# Minibinder design against a bacterial archease domain-containing protein

The target is an archease domain-containing protein from Bacteria.

Target sequence: MRENCAQDNPAGGGEAGAPGRWEHFEHRADIGVRGLAASMTGAFEQAAMAMTAVITDPALVEARGRIDLHCQAPDDEILLADWLNALIFEMATRRMLFSRFEVHIDNHILDAAAWGEPVNETRHQPAVEVKGATFTELKVGQDSGGMWFAQCVVDV

Starting minibinder: MKKKKKEEEEKIKKLKEEVIKLYMEVKKGEKDPEEIAEELEKMIEEAEKLSKENKSFEMQNVLDYLEYIVNQQYDRYPDLFGKLKERIKKIINQ

Modelled complex:
């Protein structure tokens, strides 16, 4: 899968709320993942989508099996790193990929559901394994237009 | 057997919490480089002991977080953090 090739244009003309989207950014031999949305929880969901997109085309991953995740951290940035690392752990231990996420955050406690399926080497053709989410370029905030973003570099 | 492994897991969790706390203090500019180096040295020594007996994902996260902090500090203070950078890299690559 190609870096930055899955960036969606905002669908601003179709809905009152800002659409969620994800993108990649380059960082040496690794890759940055960034989620963008009208809410922080949406940005966390899109950061997870960005991470799946490092491995395979998310459209190829069926959202059939659900898992639940729980994270707690001292601030939103560490919470993002823990969220992505929890997903990486589940992908590795269950041999699954995930393509749909629902995130709820209350006072730096994250509860989420993720949907996906077992890795299918022929259909998914995974490009890499994501080894961990890092503190590099780790940020959660809002841009000048109020759009939330959540990002960090993941190690491949 | 079970008691020793649970004890190791608790130590790893505690070390992770300490590393995250140091990360936040460094980000806020609350510590001198010498204090940071002293704390990192102790944390890396403990991480080395734990990593020999535990290869869990959580232990790998601790090592990655430590390496980030060391590298960040090395960019500004290479003389103070150079040995720590070499040590953490060796632990990760073993």
């Amino acid at each position: 899968m190609r870096e930055n090739c899955a960036q969606d244009n905002p669908a601003g003309g179709g809905e009152a709320g800002a659409p969620g989207r994800w993108e990649h950014f380059e960082h040496r031999a690794d890759i940055g993942v960034r989620g963008l949305a009208a809410s922080m929880t949406g940005a966390f969901e899109q950061a997870a989508m960005a991470m799946t997109a490092v491995i395979t085309d998310p459209a190829l991953v069926e959202a059939r099996g659900r898992i639940d995740l729980h994270c707690q951290a001292p601030d939103d940035e560490i919470l993002l790193a823990d969220w992505l690392n929890a997903l990486i752990f589940e992908m590795a231990t269950r041999r699954m990929l995930f393509s749909r996420f629902e995130v709820h955050i209350d006072n730096h406690i994250l509860d989420a559901a993720a949907w996906g399926e077992p890795v299918n080497e022929t259909r998914h053709q995974p490009a890499v394994e994501v080894k961990g989410a890092t503190f590099t370029e780790l940020k959660v905030g809002q841009d000048s237009g109020g759009m939330w973003f959540a990002q960090c570099v993941v190690d491949v | 057997m079970k008691k020793k492994k649970k004890e190791e897991e608790e130590k790893i969790k505690k070390l992770k919490e300490e590393v995250i706390k140091l990360y936040m203090e460094v980000k806020k500019g609350e510590k001198d480089p010498e204090e940071i180096a002293e704390e990192l040295e102790k944390m890396i020594e403990e991480a080395e002991k734990l990593s020999k007996e535990n290869k869990s994902f959580e232990m790998q996260n601790v090592l990655d977080y430590l390496e980030y902090i060391v590298n960040q500090q090395y960019d500004r203070y290479p003389d103070l953090f150079g040995k720590l950078k070499e040590r953490i890299k060796k632990i990760i690559n073993q």

All structures and binding outcomes here are computed predictions, with no measured affinity behind them.

Round 1. p.Tyr68Ser, in the binder's third helix, gives a large predicted gain over the starting design. Tyr68 only packs against target loop residues Phe135 and Thr136, whereas serine keeps the Phe135 contact and hydrogen-bonds to the Phe135 backbone and to Thr136. Binder Tyr23, Tyr65 and Ile69 also pick up contacts with this loop, suggesting that a small side chain lets the helix settle closer. This variant becomes the parent, the design on which further mutations are made.

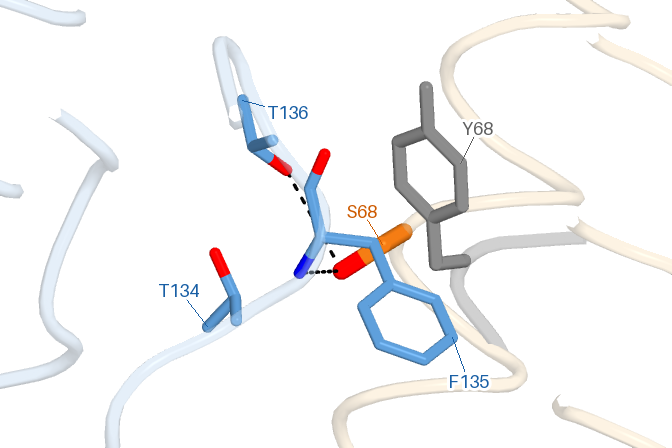
p.Tyr68Ser beside target Thr134, Phe135 and Thr136, with the old side chain in gray, the new one in orange and target residues in blue. Throughout, dashed lines are the polar contacts of just the one model drawn; the text counts only contacts that most of the models share.

Round 2. With p.Tyr65Trp, one turn back along the helix, predicted binding is stronger. Tryptophan gives up the tyrosine's hydrogen bond to target Asn85, forms one to the Ala133 backbone, and still rests on Thr134 and Phe135. Binder Ser68 also draws in against target Thr136. The indole probably suits this spot by combining a broad nonpolar face with an NH donor. Trp65 is carried forward.

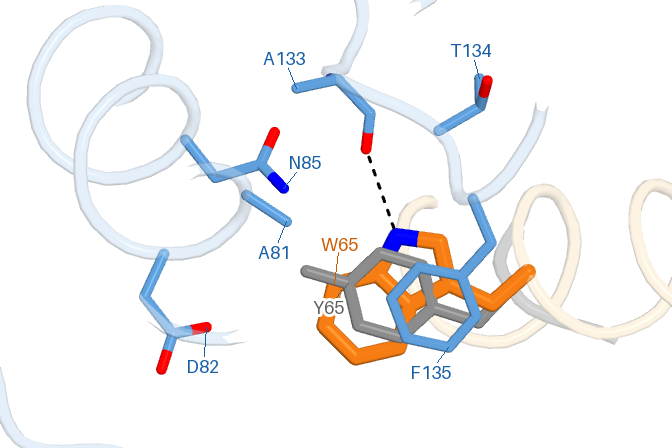
p.Tyr65Trp with target Ala81, Asp82, Asn85, Ala133, Thr134 and Phe135.

Round 3. p.Phe57Asp is predicted to weaken binding sharply. Phe57, also in the third helix, lies against Asn85, Ile88 and Phe89 on a target helix, while aspartate only grazes Ala92. Hydrogen bonds from binder Gln60 and Ser68 to the target backbone disappear too. A short, charged side chain seems a poor cover for this largely hydrophobic patch, and the parent stays.

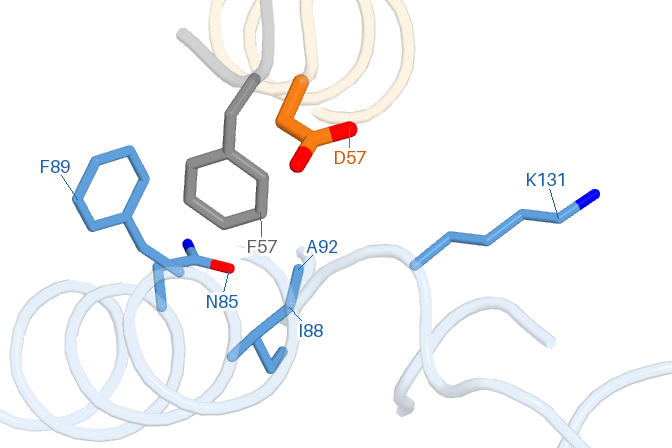
p.Phe57Asp with target Asn85, Ile88, Phe89, Ala92 and Lys131.

Round 4. p.Phe57Glu brings a large predicted loss. The longer acid also gives up the phenylalanine's packing, and its charge sits near target Glu129. Binder Tyr23 gains a hydrogen bond to target Glu77, but Gln60 loses its bond to the target's Lys131 backbone. Since both acids fare badly, lost hydrophobic contact is the likely shared cause, with repulsion a possible extra cost here. Phe57 is retained.

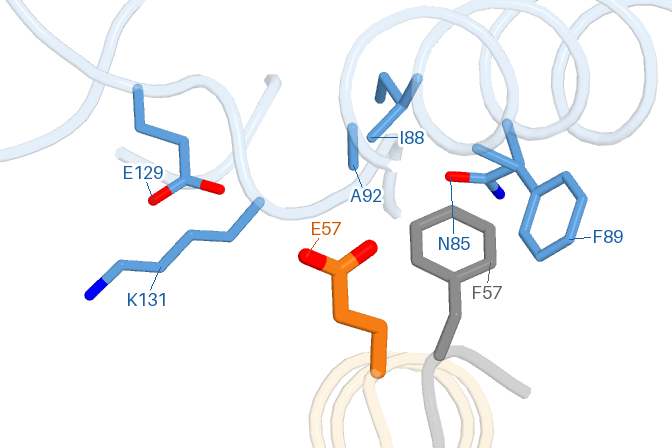
p.Phe57Glu with target Ile88, Phe89, Glu129 and Lys131.

Round 5. Predicted binding is much weaker with p.Ser68Asn. Asparagine keeps the serine's packing and backbone hydrogen bond at target Phe135 but loses all contact with Thr136, and binder Asp64 comes away from target Thr134 and Asp155. Polarity alone is evidently not enough, and even this modest increase in size may hold the helix off the loop. The parent keeps Ser68.

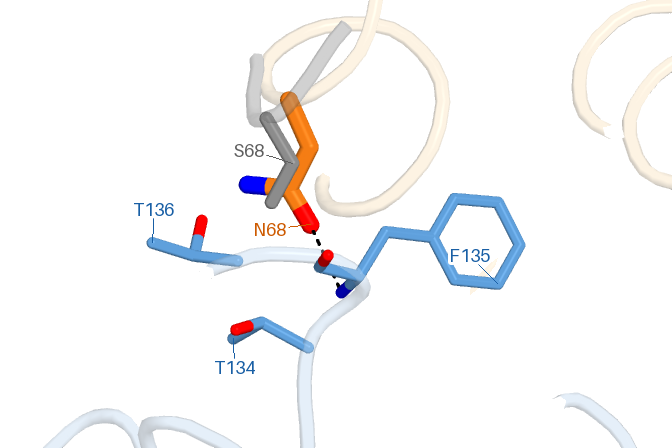
p.Ser68Asn beside target Thr134, Phe135 and Thr136.

Round 6. p.Val19Phe, in the binder's first helix, leads to a large predicted loss. Valine hardly reaches target Phe135, and the new ring does pack against it. However, binder Tyr23 loses target Leu138, Gln60 loses the Lys131 backbone, and Asp64 loses Thr134. The added bulk may wedge the surfaces apart, costing more than the new contact returns. Val19 stays.

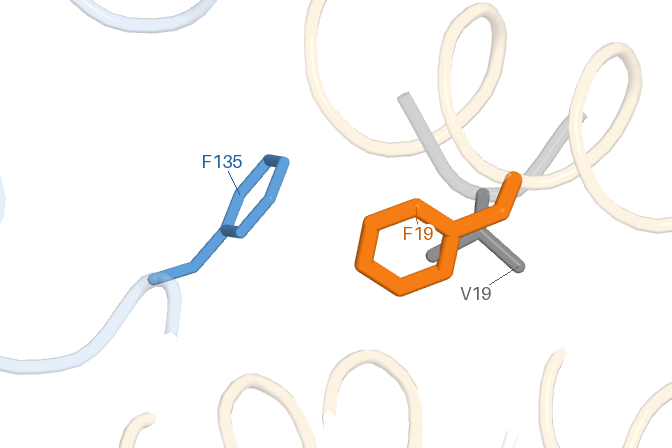
p.Val19Phe next to target Phe135.

Round 7. p.Asn61Phe, in the third helix, is predicted to strengthen binding. In place of the asparagine's hydrogen bond to target Asn85, the ring packs across Asn85, Ile88, Phe89 and Gly132. Binder Phe57 gives up Asn85 and Ile88 and picks up Ala92, while binder Lys16 forms a salt bridge with target Asp82. Ser68 loses its bond to the Thr136 backbone. Better nonpolar cover of the target helix plausibly explains the gain, and Phe61 joins Trp65 and Ser68 in the parent.

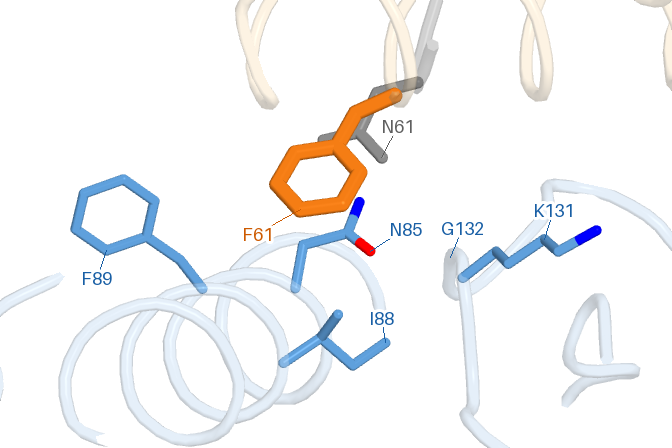
p.Asn61Phe with target Asn85, Ile88, Phe89, Lys131 and Gly132.

Round 8. p.Asp64Gln leaves predicted binding about the same. Asp64, in the third helix, touches target Thr134 and Asp155, bringing two negative charges close together. Glutamine removes that pairing and hydrogen-bonds to Asp155, but gives up the packing. The effects may cancel, or the repulsion may be mild to begin with. The parent is unchanged.

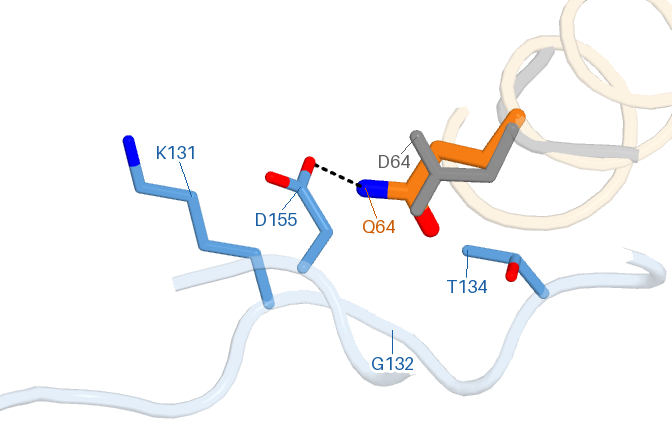
p.Asp64Gln with target Lys131, Gly132, Thr134 and Asp155.

Round 9. A large predicted loss follows p.Ser68Pro. Proline sits against target Phe135 and Thr136 but makes none of the serine's hydrogen bonds, and it tends to distort a helix. Contacts also go elsewhere, including binder Tyr23 with target Leu138, Phe57 with target Thr93, and the salt bridge from binder Asp75 to target Arg28. That spread would fit a shift of the helix, so compactness alone seems insufficient. Ser68 remains.

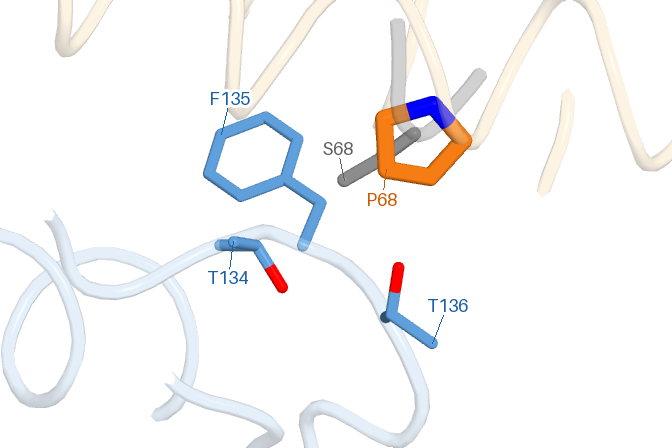
p.Ser68Pro beside target Thr134, Phe135 and Thr136.

Round 10. With p.Phe57Leu, predicted binding is essentially unchanged. In this parent, Phe57 covers target Phe89, Ala92 and Thr93, and leucine keeps only Phe89. Set against the two acids, this suggests that hydrophobic character matters more than a ring, although those were tried before Phe61 was present. The mutation is not adopted.

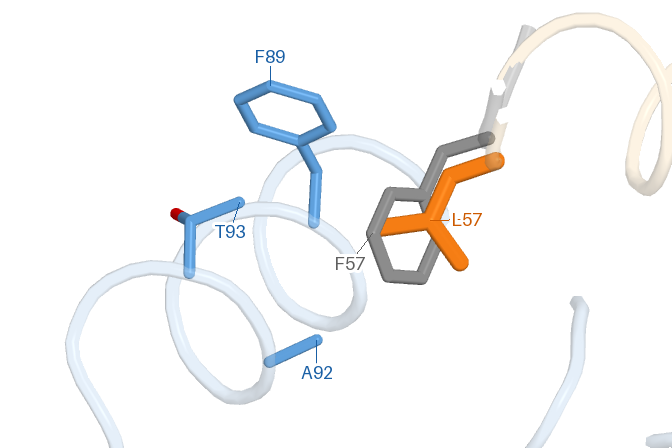
p.Phe57Leu with target Phe89, Ala92 and Thr93.

Round 11. p.Phe57Met makes no clear difference to predicted binding. The flexible methionine keeps target Phe89 and Ala92 and trades Thr93 for Ile88, while binder Asp64 slips off target Thr134. This patch appears to accept nonpolar side chains of several shapes. The parent keeps Phe57.

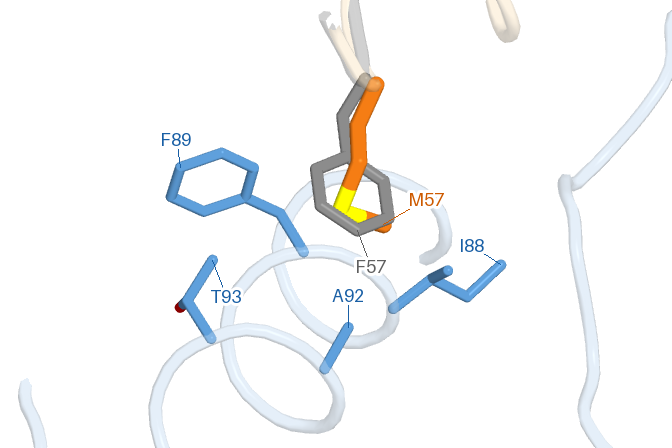
p.Phe57Met with target Ile88, Phe89, Ala92 and Thr93.

Round 12. Predicted binding holds roughly level with p.Phe61Leu. Of the ring's partners on the target, leucine retains only Asn85, but binder Phe57 returns to Asn85 and Ile88, and Ser68 regains the Thr136 backbone. The salt bridge between binder Lys16 and target Asp82 is lost. Positions 57 and 61 seem to share one hydrophobic surface, with the first covering some of what the second leaves open. Phe61 stays in the parent.

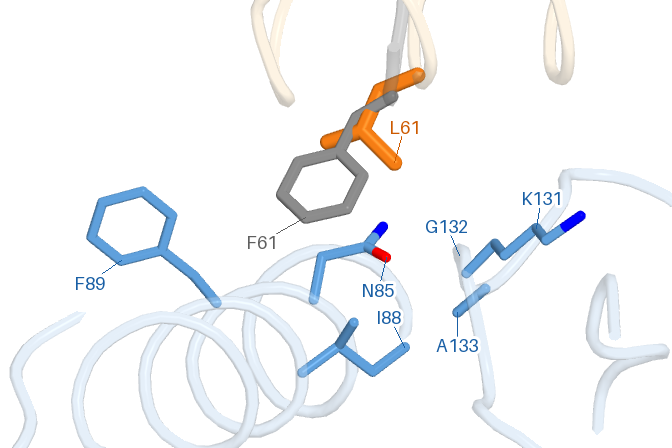
p.Phe61Leu with target Asn85, Ile88, Phe89, Lys131, Gly132 and Ala133.

Round 13. p.Glu58Phe is predicted to weaken binding greatly. Glu58, in the third helix, has no lasting contact with the target, and the variant cannot be placed on the target with confidence. The contacts therefore do not explain the loss. Glu58 is retained.

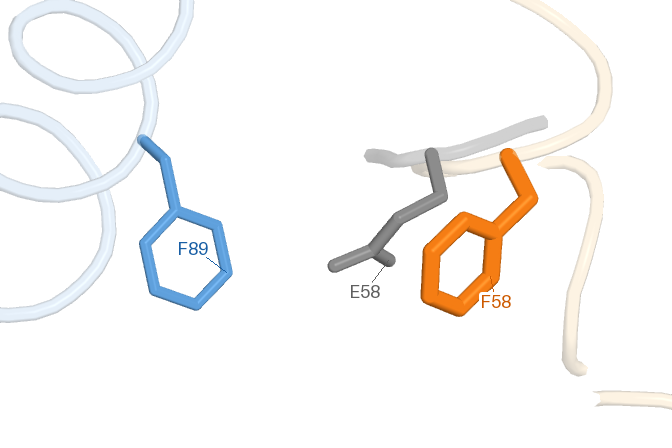
p.Glu58Phe laid onto the parent's pose, near target Phe89.

Round 14. For p.Ser68Phe, the result is a large predicted loss. No reliable bound arrangement emerges, so the new contacts are unknown. Phenylalanine lacks the hydroxyl that bonds to target Phe135 and Thr136, and it restores nearly the bulk of the original tyrosine, probably too much for this close approach. The parent stands.

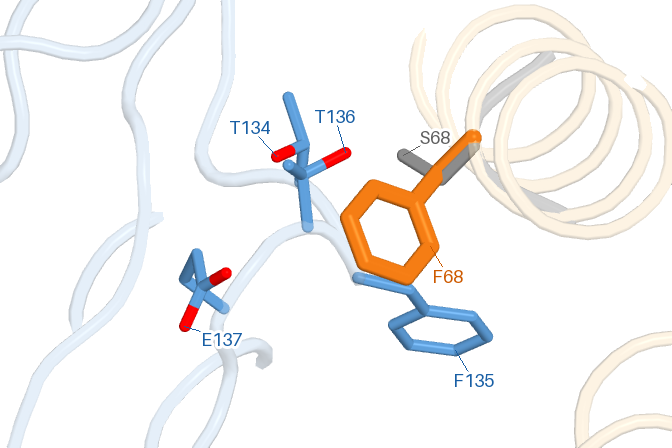
p.Ser68Phe laid onto the parent's pose, beside target Thr134, Phe135, Thr136 and Glu137.

Round 15. p.Tyr23Asp makes predicted binding far weaker. From the first helix, Tyr23 spans the hydrophobic target residues Ile78, Phe135 and Leu138. The variant's placement is too uncertain to read contacts from, but aspartate would presumably leave that cluster uncovered and bring a negative charge toward target Glu77. Tyr23 is kept.

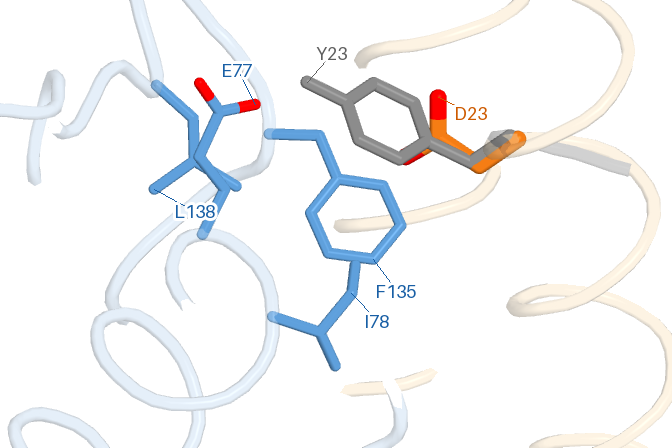
p.Tyr23Asp laid onto the parent's pose, with target Glu77, Ile78, Phe135 and Leu138.

Round 16. p.Ser68Trp produces a large predicted loss, and the model finds no convincing way to seat the variant. Tryptophan can donate a hydrogen bond, but it is unlikely to fit where serine meets target Phe135 and Thr136. This agrees with the poor showing of tyrosine and phenylalanine here, and Ser68 stays.

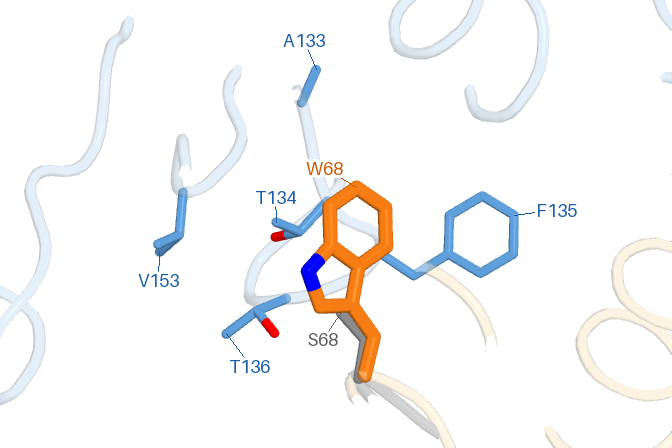
p.Ser68Trp laid onto the parent's pose, with target Ala133, Thr134, Phe135, Thr136 and Val153.

Round 17. p.Asp64Glu has little effect on predicted binding. Glutamate still lies against the like-charged target Asp155 but no longer packs on Thr134. Binder Ser68 also loses its hydrogen bond to target Thr136, so that bond alone is unlikely to account for the serine's advantage. The parent is unchanged.

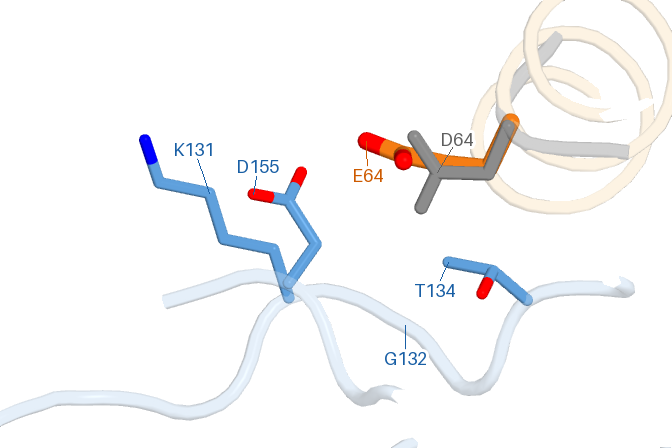
p.Asp64Glu with target Lys131, Gly132, Thr134 and Asp155.

The best design overall is the parent from round 7, p.Asn61Phe/p.Tyr65Trp/p.Tyr68Ser. Its predicted binding is much stronger than that of the starting design, and its interface is modelled with confidence.

Final sequence: MKKKKKEEEEKIKKLKEEVIKLYMEVKKGEKDPEEIAEELEKMIEEAEKLSKENKSFEMQFVLDWLESIVNQQYDRYPDLFGKLKERIKKIINQ

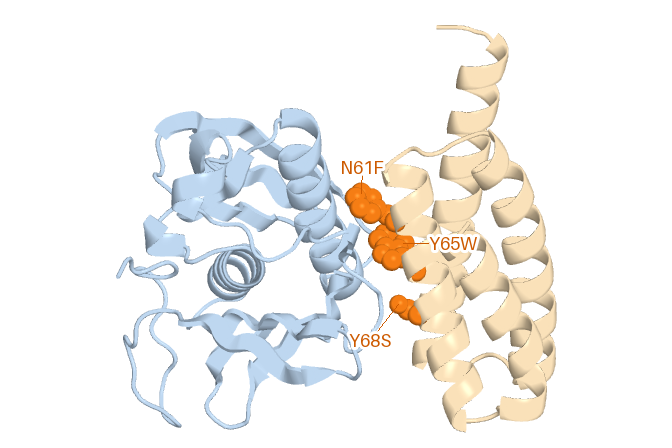
The whole final complex, with the target in pale blue, the binder in pale orange and the side chains that differ from the start as orange spheres.

Against this target, the predictions favor a binder helix lying close along target residues Lys131 to Thr136. Binder position 68 needs a small side chain that can hydrogen-bond to the loop, and serine does far better than every alternative tried. At position 65, tryptophan is preferred to tyrosine, packing on target Ala81, Thr134 and Phe135 and bonding to the Ala133 backbone. Binder positions 57 and 61 favor hydrophobic side chains over the target helix around Ile88 and Phe89. Phenylalanine serves at both, and leucine at either one, or methionine at 57, does about as well. Position 64 accepts aspartate, glutamate or glutamine despite the nearby target Asp155.

From the first helix, the predictions favor keeping Tyr23 on target Ile78, Phe135 and Leu138. Binder Ile20 and Met24 pack around target Pro74, and salt bridges join binder Lys16 to target Asp82, binder Lys27 to target Asp75 and Glu77, and binder Asp75 to target Arg28, though none of these binder residues is tested by mutation. The changes to avoid, by these predictions, are acids in place of Phe57, aspartate in place of Tyr23, proline or larger side chains at 68, and phenylalanine at 19 or 58.